# Substitutions in a minibinder against a bacterial N-acetyltransferase

The starting design is a helical minibinder of 85 residues that lies with its third and fourth helices against a bacterial N-acetyltransferase, mostly over the target's strands. All structures here, and all reported gains, losses and neutral effects, are computed rather than measured.

Target sequence: MSSDEITITNNPEKGRYETTVDGKLALLEYRDAGGQRYYTHTEVPPALEGRGIGSRLACAALDEAQAQQLSIVPLCPFVRSYIDRHPEYKPLVKF

Starting binder: DPPERIEAARRFVLYLSILLREHPERGGRAMIRVLRQIAREDPDYRDLAEYTIRLVRRYVRTGEKRYYYRASRILYAIMRHRAQR

On binder helix 3, Y45 rests against target A33 and G34, and L48 against target R31, A33 and Y38. Binder Y51 hydrogen-bonds to target E29 and T40, while binder R54 lies near the like charge of target R31.

On helix 4, R70 meets target H41, and R73, I74 and A77 gather around target L75. Binder R80 touches target F95, and binder H81 hydrogen-bonds to target Q36. Each trial is made on the best design so far and compared with it.

## Trial 1: Y15F/D44E/A83I

With Y15F/D44E/A83I, the binder is predicted to bind the target more avidly. On helix 3, D44 only grazes target D32, A33 and G34, whereas the longer E44 settles against G34. Positions 15 (helix 1) and 83 (helix 4) make no lasting target contact before or after, and binder R80 loses its packing with target F95. The gain cannot be assigned to any one substitution, and all three are carried forward.

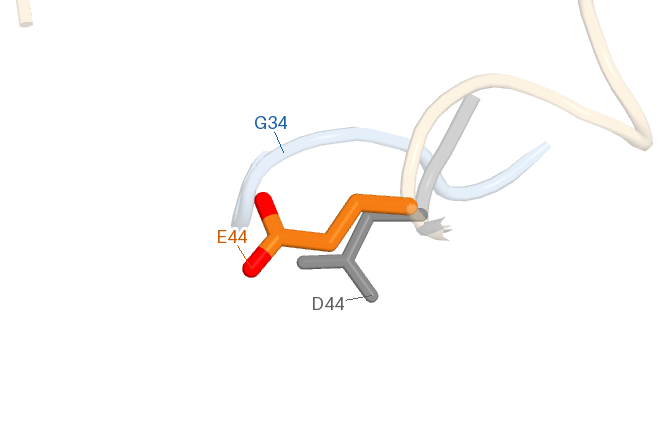
D44E beside target G34, with the old side chain in gray, the new one in orange and the target in blue. These views use one predicted model apiece and draw its polar contacts as dashes; only those that persist from model to model count as bonds in the text.

## Trial 2: D47E/R70K/R80Y

D47E/R70K/R80Y leaves the binder a far weaker one in the prediction. In the best design so far, binder D47 forms a salt bridge with target R31, R70 forms one with target E29, and R80 brushes target F95. The variant cannot be placed reliably on the target. Both bridging positions keep their charge, so side-chain geometry may matter, although the tyrosine could also be responsible. The set is dropped.

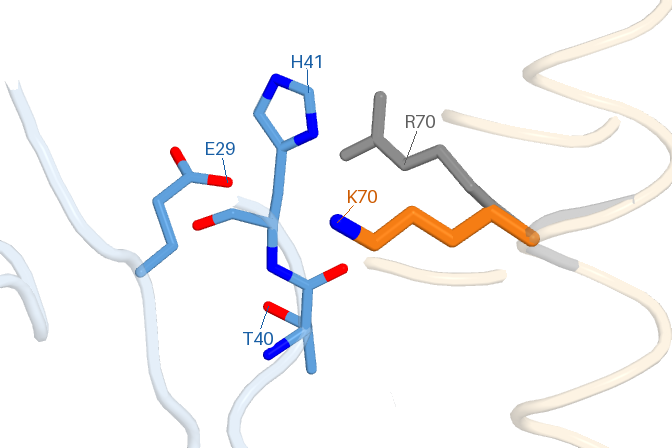
R70K near target E29, T40 and H41, with the variant laid onto the earlier design's pose.

## Trial 3: Y45Q

My guess from the prediction is that Y45Q greatly weakens binding. The tyrosine ring covers target A33 and G34, and with glutamine no dependable binding arrangement emerges. Such small residues offer a shallow surface, which probably suits a flat ring better than a flexible polar chain. Y45 stays.

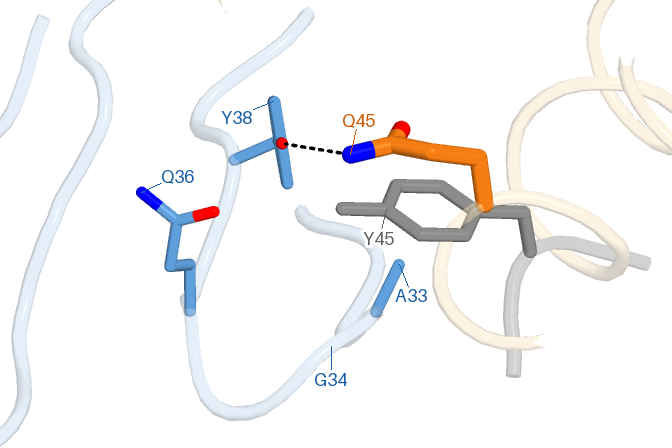
Y45Q with target A33, G34, Q36 and Y38.

## Trial 4: R66S

In the R66S variant, predicted recognition of the target is better. Neither arginine nor serine at this helix 4 position keeps contact with the target, though binder R80 regains its packing against target F95. The effect may be indirect, and the contacts do not establish a cause. R66S is carried forward.

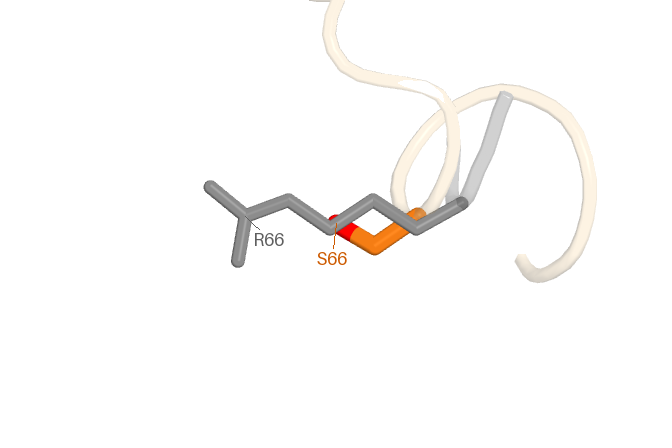
R66S, with no target residue close enough to be drawn.

## Trial 5: E44D

With E44D, the modelled hold of the binder on the target is essentially unchanged. E44 lies against target G34, and D44 makes a backbone-to-backbone hydrogen bond with it, which needs no particular side-chain length. This reversal suggests that D44E alone does not account for the gain in trial 1. E44 is retained.

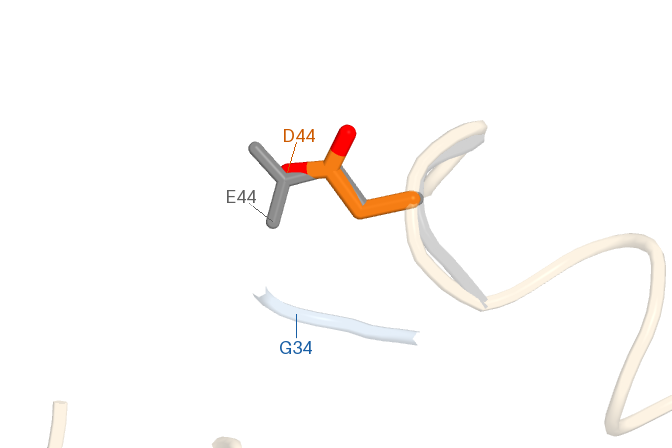
E44D next to target G34.

## Trial 6: R70E

The predicted grip of the R70E variant on the target loosens sharply. Binder R70 pairs with target E29 and both touches and hydrogen-bonds to target H41. With glutamate, the binder's position becomes uncertain. A negative charge facing E29 plausibly turns attraction into repulsion. R70 stays.

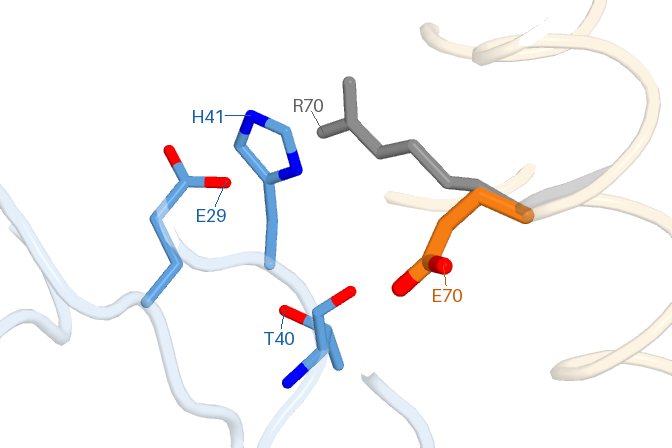
R70E near target E29, T40 and H41, with the variant laid onto the earlier design's pose.

## Trial 7: Y45W

With Y45W, the binder is expected to bind the target much as before. Tryptophan covers target A33 and G34 as tyrosine does. Elsewhere, binder H81 gains contact with target K94, and binder R80 loses target F95. Taken with Y45Q, this suggests that the aromatic face matters more than the tyrosine hydroxyl. The substitution is not adopted.

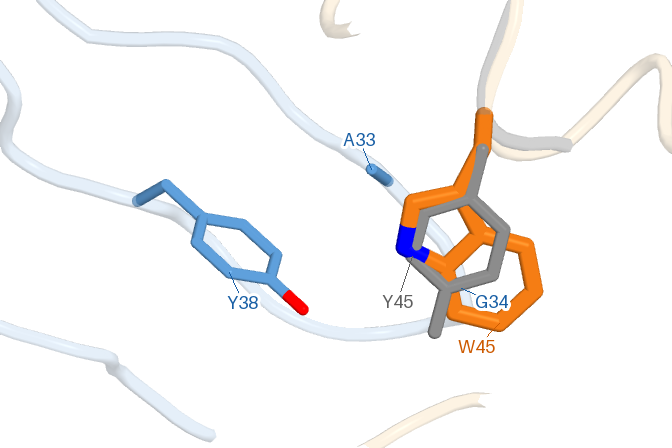
Y45W with target A33, G34 and Y38.

## Trial 8: H81N

H81N leaves the binder a stronger one, as modelled. In the best design so far, H81 sits against target Y38, V73 and F95 and hydrogen-bonds to Y38 and the F95 backbone. Asparagine gives up that packing and hydrogen-bonds to target Q36 and Y38. Binder Y76 now reaches target F95, and binder A77 reaches target Y38.

The compact amide, both a donor and an acceptor, may satisfy these polar partners while letting helix 4 seat more closely. H81N is carried forward.

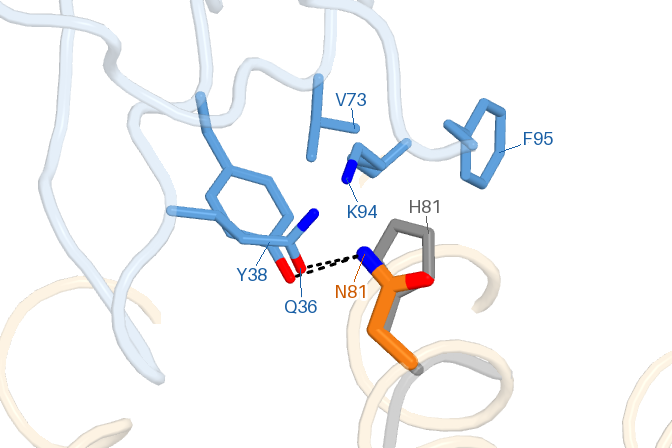
H81N among target Q36, Y38, V73, K94 and F95.

## Trial 9: Y45V

Going by the prediction, my guess is that Y45V weakens binding severely. Where tyrosine spans target A33 and G34, valine only skims A33, and binder Y51 also loses its packing against target E29. Hydrophobicity alone seems insufficient, since of the residues tried here only the broad aromatic ones preserve predicted binding. Y45 stays.

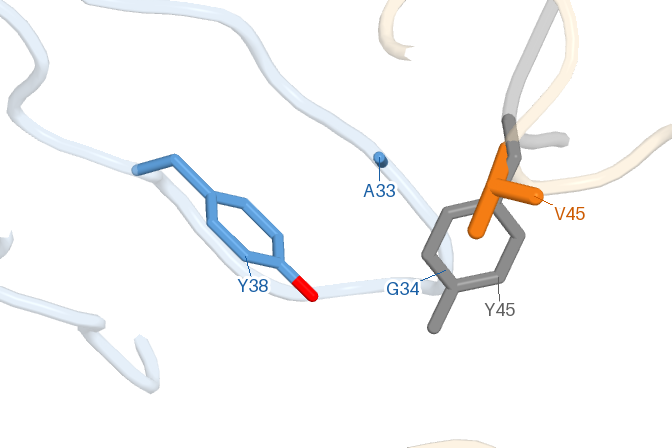
Y45V with target A33, G34 and Y38.

## Trial 10: R73I

In the R73I variant, computed recognition of the target is intact. Binder R73 hydrogen-bonds to the backbone of target L75 and leans on target P77, while isoleucine makes only glancing contact with L75. Binder A77 also loses target Y38. The arginine's contacts therefore appear to contribute little on balance. With no gain, R73 is kept.

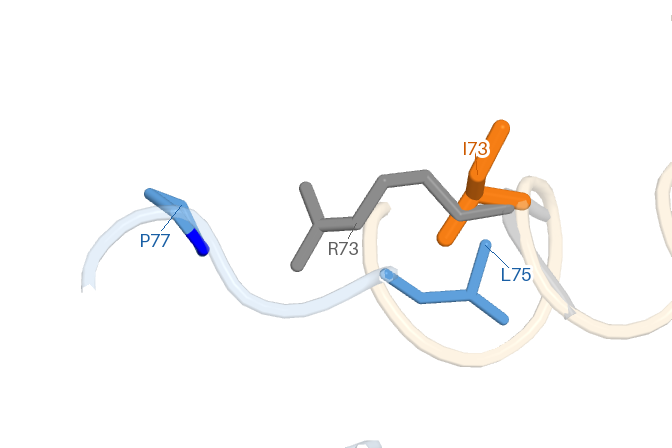
R73I beside target L75 and P77.

## Trial 11: L48I/Y76W/A77I

With L48I/Y76W/A77I, the computed hold on the target loosens greatly. Beforehand, binder L48 fits against target R31, A33 and Y38, Y76 against target F95, and A77 against target Y38, L75 and F95. The variant yields no trustworthy placement. Isoleucine may crowd the space that alanine fills, and its branching is less favorable in a helix, but no single cause is isolated. All three are dropped.

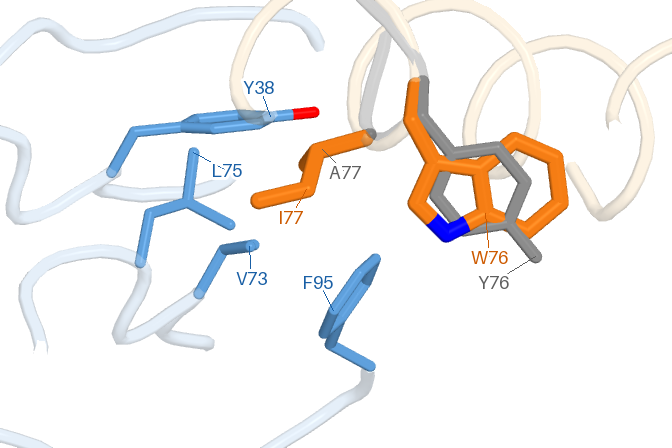
A77I and Y76W near target Y38, V73, L75 and F95, with the variant laid onto the earlier design's pose.

## Trial 12: R70K

The modelled grip of the R70K variant is far looser. Lysine hydrogen-bonds to the backbone of target T40, in place of arginine's salt bridge with E29 and contact with H41. Binder Y51 loses its hydrogen bond and packing with target E29, and binder E44 loses its backbone bond to target G34.

Positive charge alone is apparently not enough, and arginine's longer reach and flat guanidinium group may be what engage E29 and H41 together. This substitution could by itself explain trial 2. R70 stays.

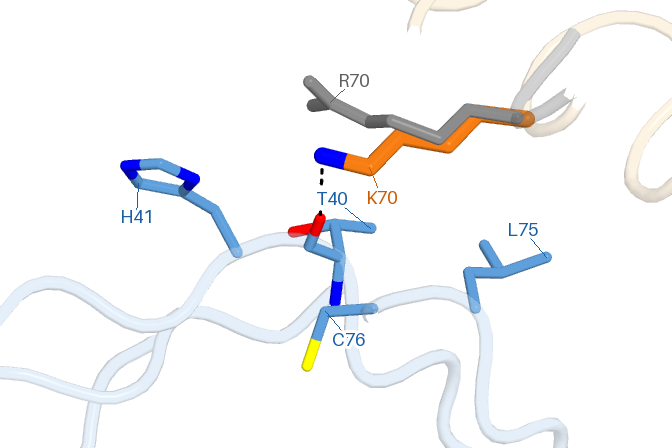
R70K with target T40, H41, L75 and C76, with the old binder laid onto the new pose.

## Trial 13: Y51W

With Y51W, the prediction is that the binder binds the target less avidly. Binder Y51 lies against target E29, R31 and T40 and hydrogen-bonds to E29 and T40. Tryptophan keeps only the R31 contact, and binder R73 loses its bond to the target L75 backbone. Unlike position 45, this site seems to use the tyrosine hydroxyl, though the bulkier ring may also fit poorly. Y51 stays.

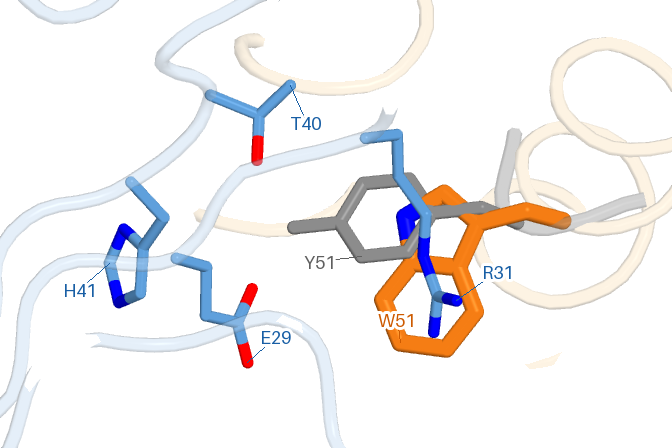
Y51W among target E29, R31, T40 and H41.

## Trial 14: R70L

R70L leaves the binder a much weaker one by computation. Leucine rests on target T40, without the E29 salt bridge or the H41 contact. Binder Y51 loses its packing with target E29, and binder I74 with target T40. Acidic, basic and hydrophobic replacements all fare badly, which points to a specific need for arginine. R70 is kept.

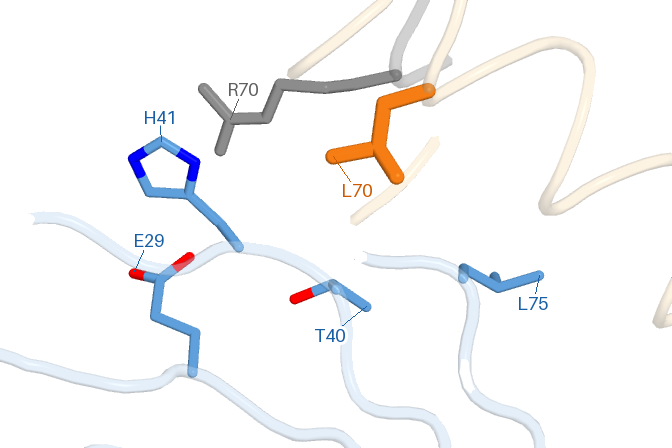
R70L with target E29, T40, H41 and L75.

## Trial 15: E44F/R70L/I78M

My reading of the prediction is that E44F/R70L/I78M weakens binding drastically. Before the change, binder E44 meets target G34, R70 engages target E29 and H41, and I78 on helix 4 just reaches target Y38. Afterwards the complex has no well-defined arrangement. R70L is very damaging alone, so little can be learned about the other two. The set is dropped.

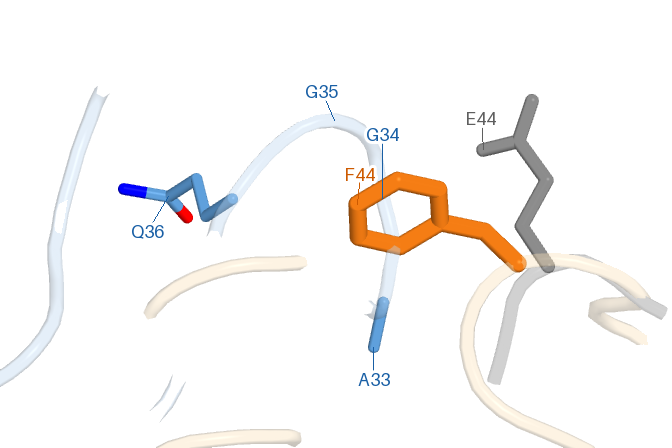
E44F near target A33, G34, G35 and Q36, with the variant laid onto the earlier design's pose.

## Trial 16: E44M/D47Q/N81I

In the E44M/D47Q/N81I variant, predicted recognition is far poorer. Binder M44 still touches target G34 but lacks the backbone hydrogen bond, and the neutral Q47 forfeits the salt bridge to target R31. Binder I81 trades the hydrogen bonds to target Q36 and Y38 for packing against Y38, V73, K94 and F95, while binder A77 loses Y38. The added packing seems not to repay the lost polar interactions, though their separate costs are unknown. None of the three is kept.

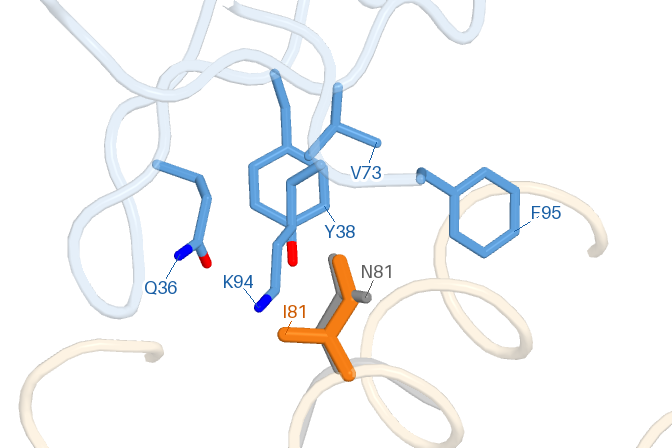
N81I among target Q36, Y38, V73, K94 and F95.

## Trial 17: E44D/R54Q/R73P

With E44D/R54Q/R73P, the expected hold on the target is about the same. Binder D44 preserves the backbone bond to target G34. Q54 removes the positive charge near target R31 and makes no lasting contact. P73 only grazes target L75, giving up the backbone hydrogen bond and the P77 contact.

Proline usually strains a helix, so relief of repulsion at position 54 could be masking a cost, but the two are not separated. The set is not adopted.

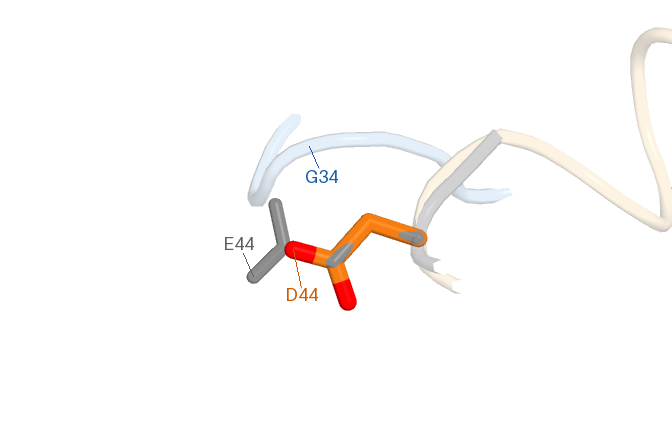
E44D beside target G34.

## The final design

The best design overall comes from trial 8 and carries Y15F/D44E/R66S/H81N/A83I. It is predicted to bind far better than the starting design, with a confidently modelled interface.

Final binder: DPPERIEAARRFVLFLSILLREHPERGGRAMIRVLRQIAREDPEYRDLAEYTIRLVRRYVRTGEKSYYYRASRILYAIMRNRIQR

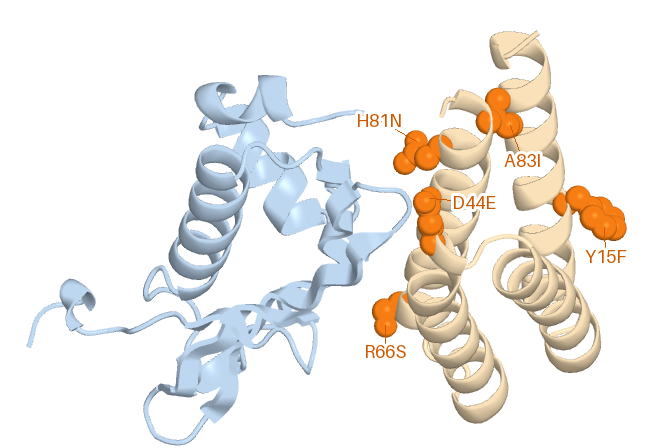
The whole final complex, with the target in pale blue, the binder in pale orange and the side chains that differ from the start as orange spheres.

## What this target wants from a binder

The predictions favor arginine at binder position 70, pairing with target E29 and lying against H41, alongside tyrosine at 51, hydrogen-bonded to target E29 and T40. They favor a broad aromatic at 45, either tyrosine or tryptophan, over target A33 and G34. At 81, they prefer asparagine, bonded to target Q36 and Y38, to histidine.

Binder D47 opposite target R31, and L48, Y76 and A77 around target Y38, L75 and F95, look worth preserving, although they are changed only in combination. Position 44 accepts either acidic residue, and 73 tolerates losing its arginine. Serine at 66 is favored for reasons the contacts leave unclear.

The substitutions predicted to cost most on their own are lysine, leucine or glutamate at 70 and glutamine or valine at 45, with tryptophan at 51 a lesser loss. The predictions also caution against exchanging the interface's salt bridges and hydrogen bonds for extra hydrophobic contact.